Redesigning a minibinder for Enterococcus faecalis adenylate kinase

The target, adenylate kinase: MNLILMGLPGAGKGTQAEKIIDTYGIPHISTGDMFRAAMKNETALGLEAKSYIDKGELVPDEVTNGIVKERLAEPDTDKGFLLDGFPRTLDQAKALDTMLKELNKKIDAVIDIHVEEDVLIERLAGRFICRTCGATYHKLFNPPKVEGTCDRCGGHEFYQREDDKPETVKNRLAVNIESSAPILAFYKEQGLMHTIDGNREIDTVFSDVKKIIDEN

The starting binder, 89 residues long: ETFAEARRRFLREPSAKNFEAMFRSIEEAAMEARPDSEDILMRFAEEGLKLLRKNGQEELREKMAKKLAAMGDAFFGELGPILERLEKQ

Predicted complex (target, then binder):
Amino acid sequence: MNLILMGLPGAGKGTQAEKIIDTYGIPHISTGDMFRAAMKNETALGLEAKSYIDKGELVPDEVTNGIVKERLAEPDTDKGFLLDGFPRTLDQAKALDTMLKELNKKIDAVIDIHVEEDVLIERLAGRFICRTCGATYHKLFNPPKVEGTCDRCGGHEFYQREDDKPETVKNRLAVNIESSAPILAFYKEQGLMHTIDGNREIDTVFSDVKKIIDEN
Amino acid sequence: ETFAEARRRFLREPSAKNFEAMFRSIEEAAMEARPDSEDILMRFAEEGLKLLRKNGQEELREKMAKKLAAMGDAFFGELGPILERLEKQ
């Protein structure tokens, strides 16, 4: 089962990704982890990507697509994968279709966790994150079970992201809506898009996610 | 040298040399996949670009914005579009 997970900041995408990984045992493939691995291993594409970053240039889609293709060819993806953070441009989405055909694979579903902007603003303003493991919480809607202690790792240090501050939240959402719209449209045109109401309890949202995955 | 020390030095004396020290500190955190690496990138981007604009250091500001956007796009896809807009502003 080859999946793309999409959602605006604060929609609960990370929490749902974690549940998908745990339930289906498929690898979580993030572009950041792929870049880290390529650069740490000093692959040809990893070194090329680092040179662009060092020059202050965006890594070209050709390089990023190559790194993604190398990752999707690995045996641990044979039973499926969950893509998170890629594609991020329409050109990358089209390139993904091409590289998957070359690998005799296809995207089976694109799952969009949708939450209304006003709700997202409230969620982001109250969000805080475990400094140790990255687990996310909310002061009102999703606090840790024990105040001051991370449910996932037991850590006690937390922080609020700078771009979650009230001053920047609206701008952050506007930027993300604009950038994701062409990609959502691309997959909707192909009949792959499944939109889920993310303004519900975590387990209720996952029940719908699970239904989509099990029916495809 | 700690990220906090490098940050304080850059804010006191915003030069290309001090920016490069900050950039390497953030890059190291990103390469280690530290959970707070996105936060320190974003904090520095907003704080530093604002300072360079206030000082009229537009050449350094443009260079800084481009390098931080490239790093954010590669390591932190969610921040990529945000950092790109900061570069254009």

The binder's helices 2 and 4 sit against a mixed patch of the target: hydrophobic F35, M39, I53 and L58, with charged R36, K50, D54 and R88. Helix 5 reaches toward target R172 and V175. Every structure and outcome here comes from a model's prediction, not from an experiment. Each round makes substitutions in the reference, meaning the best design so far.

1. Q: With K66E and E84D, would you expect a stronger or weaker binder? A: Much weaker, the model predicts. In the reference, binder K66 rests against target G56, while E84 only grazes target L58. The variant cannot be placed reliably, so there are no new contacts to explain the drop.

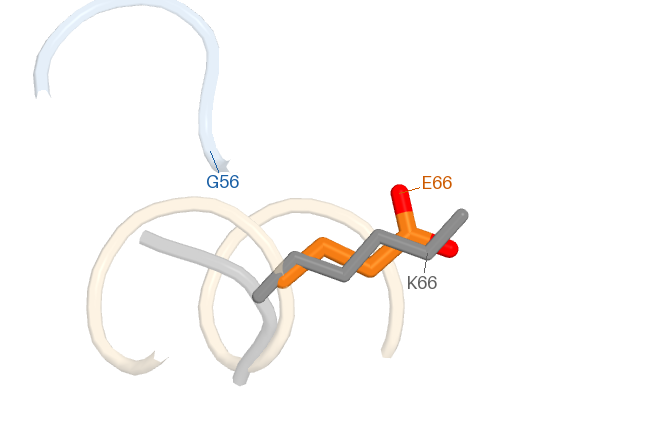
K66E near target G56, with the variant laid onto the earlier pose (old side chain gray, new one orange, target residues blue). The close-ups each come from a single predicted structure, whose polar contacts are dashed; the description keeps to bonds found in a majority of the models.

2. Q: Do R43I and E46G favour binding or disfavour it? A: They favour it in the prediction, and this becomes the reference. Binder R43 has no steady partner, whereas I43 lies against target Y159, a good match for a hydrophobic side chain. G46 leaves no acidic group near target E162, which now meets binder L86 and forms a salt bridge with binder K50. Binder M42 also gains target R161, though binder R24 loses its bridge to target D54. Either substitution could be responsible.

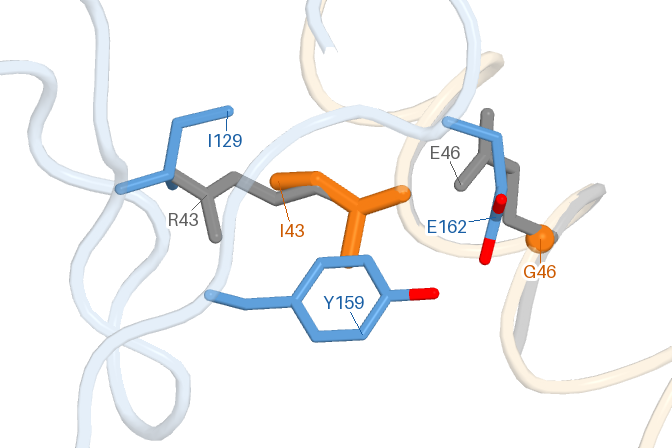
R43I and E46G near target I129, Y159 and E162, with the old binder laid onto the new pose.

3. Q: Consider M31N and K66Y. Do they raise, lower or preserve binding? A: They lower predicted binding sharply. Binder M31 normally nestles against target R36, M39 and K40, and K66 against target G56. A short, polar asparagine may fill methionine's place poorly, but the variant has no trustworthy pose to check.

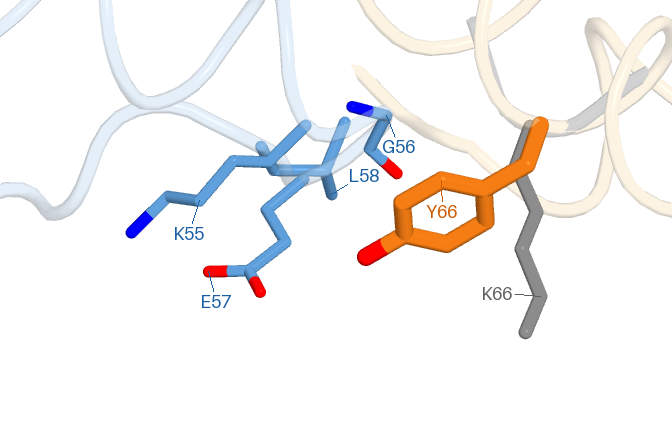
K66Y beside target K55 to L58, with the variant laid onto the earlier pose.

4. Q: Would P81D and L86H make a stronger or weaker binder? A: Far weaker, as modelled. The reference sets P81 against target V175 and L86 against target E162. Both replacements are more polar, which may spoil that packing, although the model finds no convincing arrangement for this complex.

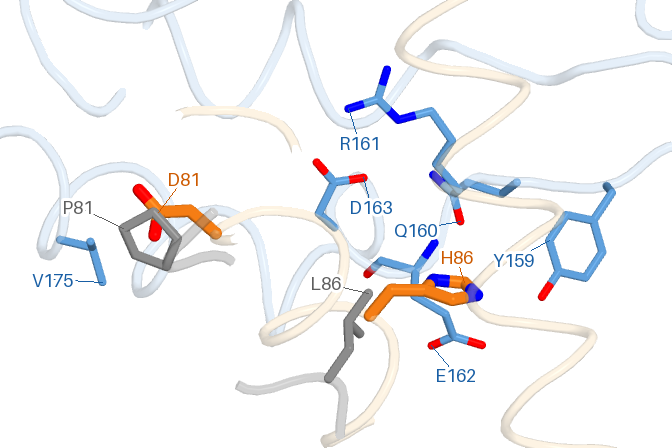
P81D and L86H near target E162, D163 and V175, with the variant laid onto the earlier pose.

5. Q: Do P14A and D73R help binding or hinder it? A: They are predicted to hinder it. Binder position 14 has no lasting target contact either way. At 73, arginine keeps the packing against target L58 and the backbone hydrogen bond to target R88, but loses the salt bridge. Reversing the charge beside that arginine is the likely cost.

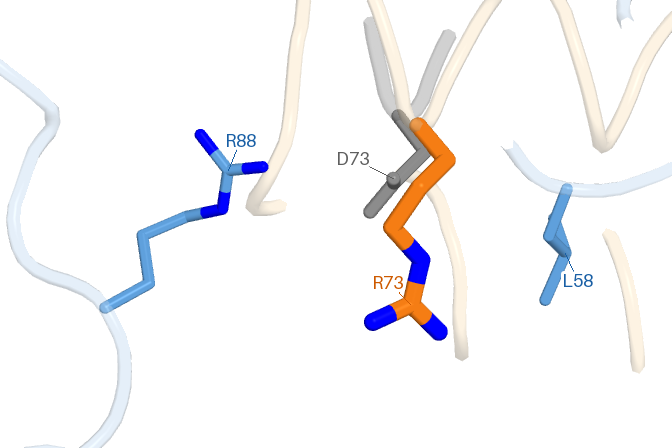
D73R with target L58 and R88.

6. Q: Take A74V and R85I. Does binding rise, fall or hold? A: Computed binding rises, and both substitutions join the reference. Binder V74 touches target F35 and I53 as alanine does, plausibly filling this hydrophobic spot better, and binder F23 now reaches I53 too. I85 gives up the arginine's contact with target V175. The two contributions cannot be separated.

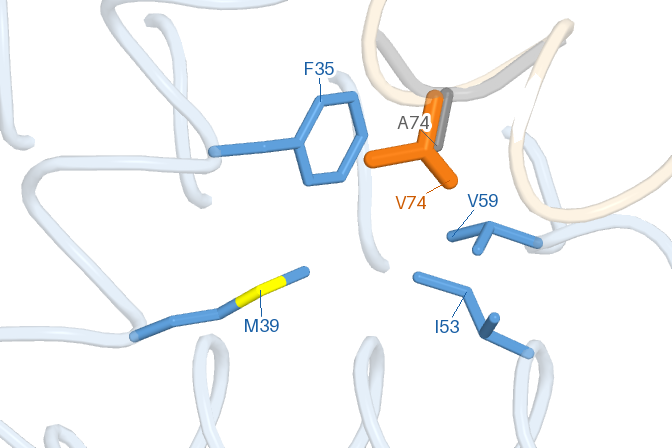
A74V among target F35, M39, I53 and V59.

7. Q: If G46E and E78P are made, is the binder stronger or weaker? A: Much weaker, by prediction. Binder G46 only brushes target E162, whereas E46 puts a like charge beside it. Binder K50 loses its bridge to E162, and binder D39 and M42 lose packing. P78 just grazes target R88, where E78 has no steady contact. Repulsion at 46 is a plausible cause.

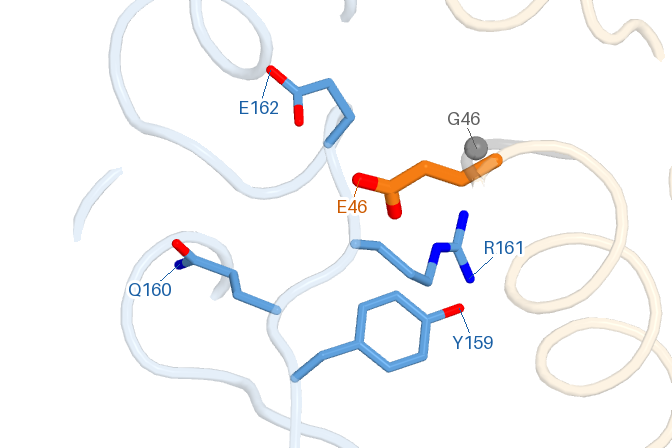
G46E beside target Y159, Q160, R161 and E162.

8. Q: Does pairing G46E with K50R favour binding or disfavour it? A: The model strongly disfavours it. Binder E46 presses against target E162, acid against acid, and binder R50 hardly reaches the lysine's former salt-bridge partner. Binder E38 and D39 stop packing against target R161. A new bridge from binder D36 to target R152 apparently cannot compensate.

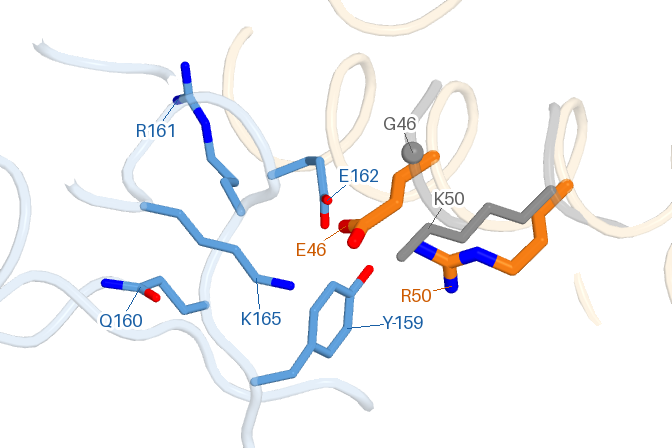
G46E and K50R near target R161, E162 and K165.

9. Q: Consider A33G with G46E. Is binding raised, lowered or preserved? A: Greatly lowered, in the prediction. Binder G33 loses most of alanine's contact with target R36. E46 hydrogen-bonds to the backbone of target E162, but sits near acidic target D163. G46E has now fared badly with three different partners, suggesting that glutamate's charge or bulk is unwelcome here.

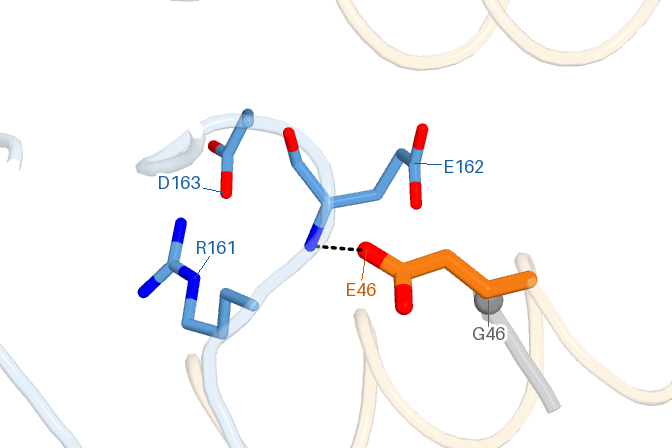
G46E with target R161, E162 and D163.

10. Q: Would K54E and E78P give a stronger or weaker binder? A: Neither; predicted binding is comparable, and the reference stays. Binder position 54 has no steady contact before or after. P78 gains packing against target R88 and binder L86 against target D163, perhaps offsetting losses that include binder K50's bridge to target E162. That P78 is tolerated here points further toward G46E in round 7.

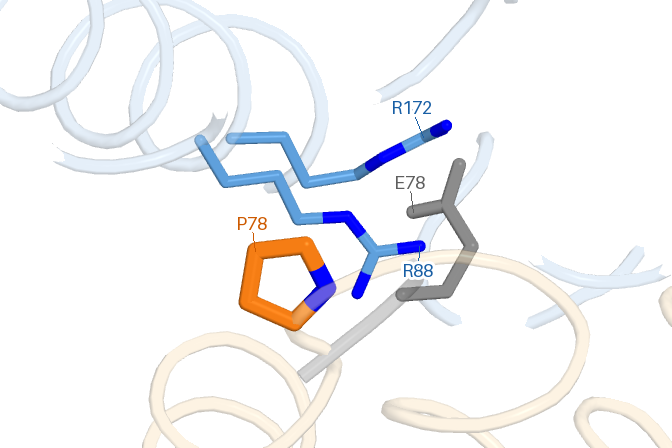
E78P with target R88 and R172.

11. Q: Do A70L and V74I work for binding or against it? A: Heavily against it, the model says. Binder L70 extends from target G56 to I53, E57 and L58, and I74 adds target V59. Yet binder F23, K66 and K67 each lose a contact. The larger side chains may push their neighbours off the surface.

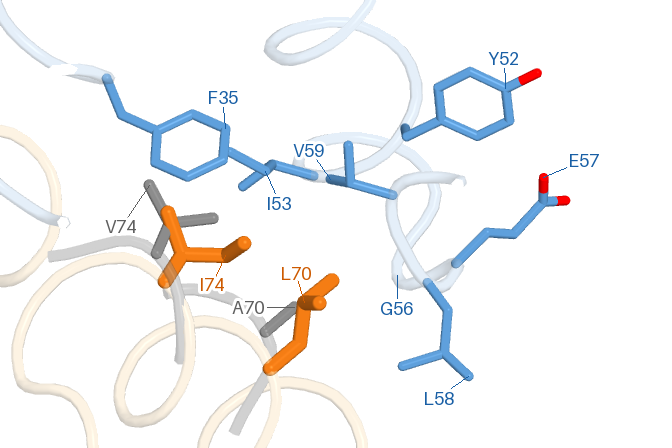
A70L and V74I among target F35, I53, G56, L58 and V59.

12. Q: Take E38I and K50S. Do they raise, lower or preserve binding? A: Expected binding drops steeply. In the reference, binder E38 forms a salt bridge with target R161, and binder K50 with target E162. Neither replacement is charged. Losing both bridges may be the cause, but the variant's pose is too uncertain to tell.

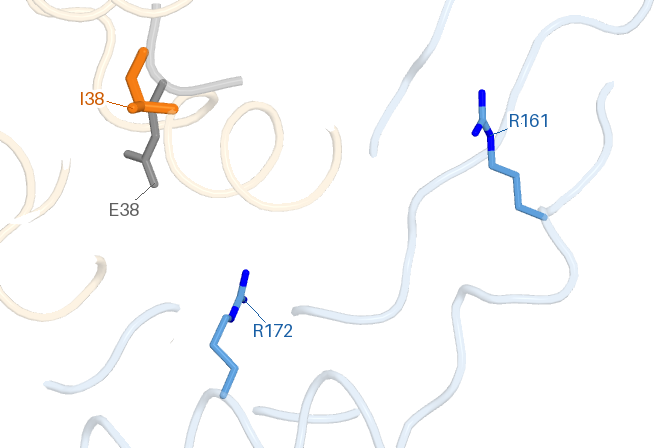
E38I with target R161 and R172.

13. Q: With A70L and P81N, is the result stronger or weaker? A: Far weaker, as computed. Unlike the proline, binder N81 hydrogen-bonds to target D163 and R172, and L70 adds target E57 and L58. However, binder F23 loses target I53, and binder K66 and K67 lose target G56. The echo of round 11 suggests leucine is too bulky at 70.

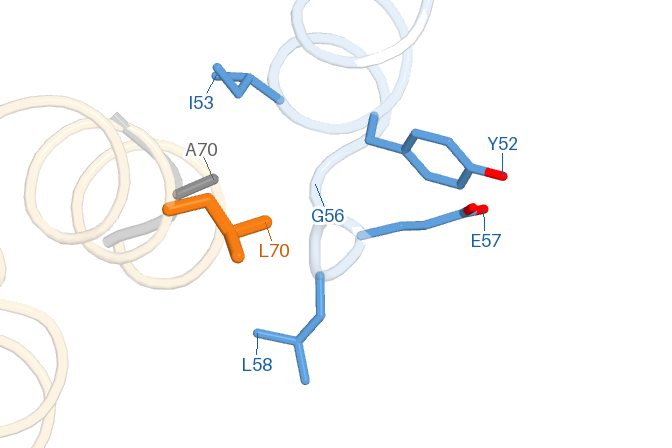
A70L near target Y52, I53, G56, E57 and L58.

14. Q: Do M42K and K66N favour binding or disfavour it? A: They strongly disfavour it in the model. Binder M42 lies against target R161 and D163. Lysine forms a bridge with D163 but brings positive charge close to R161, and binder E38 and D39 lose some packing. N66 still touches target G56, so the contacts cast more suspicion on M42K.

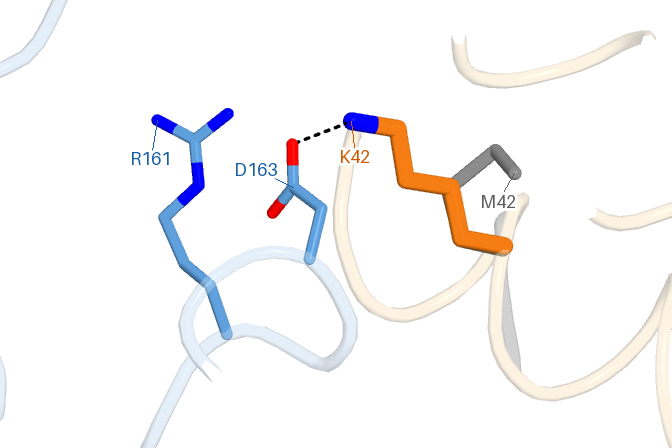
M42K with target R161 and D163, with the old binder laid onto the new pose.

15. Q: Consider A33G and F75L. Does binding rise, fall or hold? A: It is predicted to fall. Binder G33 lets go of target R36. L75 keeps phenylalanine's partners, target R36 and M39, and adds a backbone hydrogen bond to R36, while binder D73 loses its own to target R88. Smaller side chains may cover this patch less well, though neither is tested alone.

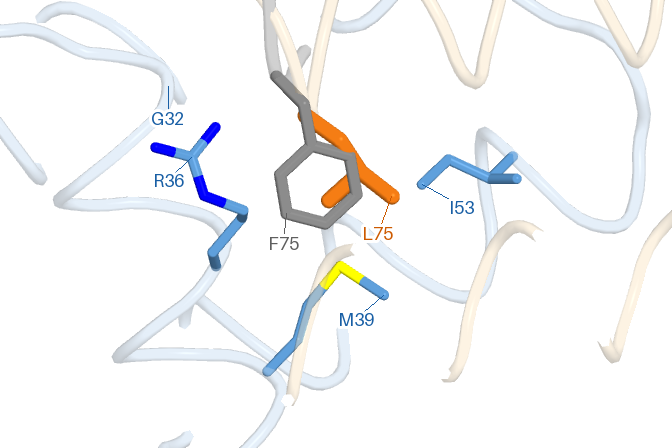
F75L among target G32, R36, M39 and I53.

16. Q: Would A33D and K50R leave the binder stronger or weaker? A: Neither; the prediction is about the same, so the reference stands. Binder D33 keeps alanine's contact with target R36 and adds a salt bridge, perhaps offset by the target's own D33 nearby. Binder R50 bridges to target E162 as lysine does, which makes G46E the likelier problem in round 8.

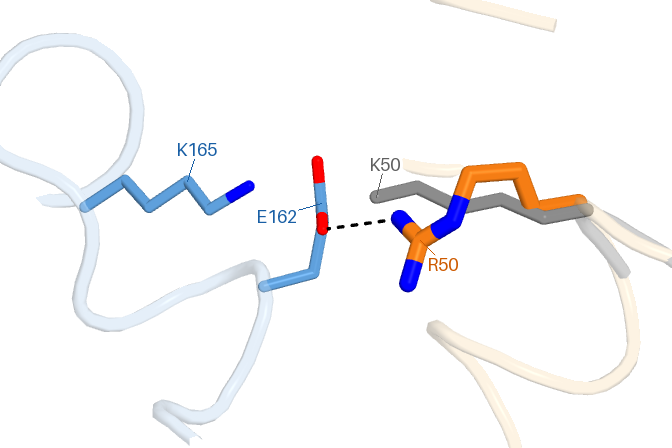
K50R with target E162 and K165.

17. Q: Do M31F and M42D help binding or hinder it? A: They hinder predicted binding severely. Binder F31 still lies against target M39 and K40 but lacks the backbone hydrogen bond to K40. D42 hydrogen-bonds to the backbone of target E162, yet trades packing against target D163 for a like-charge encounter. Binder F23 also loses target I53. Either substitution could account for the drop.

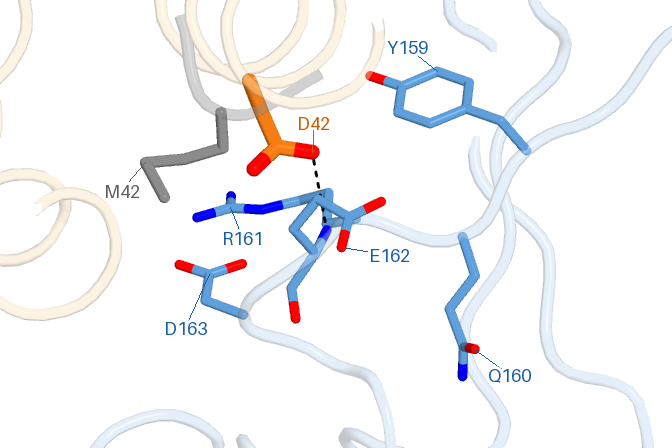
M42D near target R161, E162 and D163.

The best design is the reference from round 6, carrying R43I, E46G, A74V and R85I. It has a confidently modelled interface and is predicted to bind far better than the start.

Its sequence: ETFAEARRRFLREPSAKNFEAMFRSIEEAAMEARPDSEDILMIFAGEGLKLLRKNGQEELREKMAKKLAAMGDVFFGELGPILEILEKQ

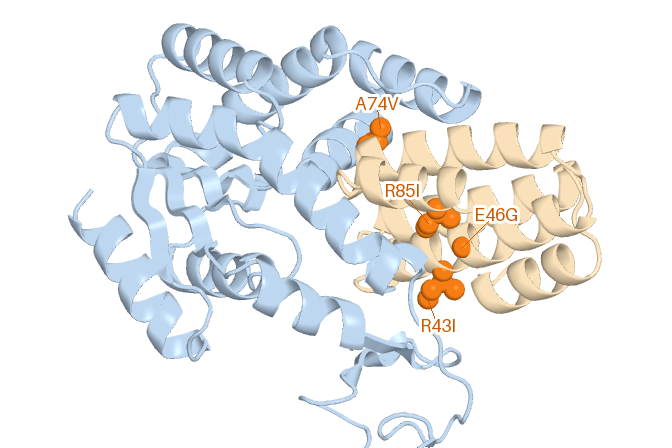
The final complex, with the target pale blue, the binder pale orange and side chains that differ from the start as orange spheres.

What does this target want? Around target F35, R36, M39 and I53, the predictions favour hydrophobic side chains of well-matched size: binder F23, M31, V74 and F75. They prefer a small A70 against target G56 and an acidic D73 facing target R88.

Along helix 3, they favour hydrophobic I43 against target Y159, uncharged M42 beside the oppositely charged target R161 and D163, and glycine over glutamate at 46. Salt bridges surround these, from binder E38 and D39 to target R161, binder E47 to target R131, and binder K50 to target E162, where arginine also seems acceptable.

The predictions argue most consistently against glutamate at binder position 46, and also against leucine at 70, lysine or aspartate at 42, arginine at 73 and glycine at 33. Every variant replacing binder M31, K66 or P81 fares poorly too. Because substitutions come in pairs, these preferences remain inferences. Above all, a new contact is worth judging alongside the ones it displaces.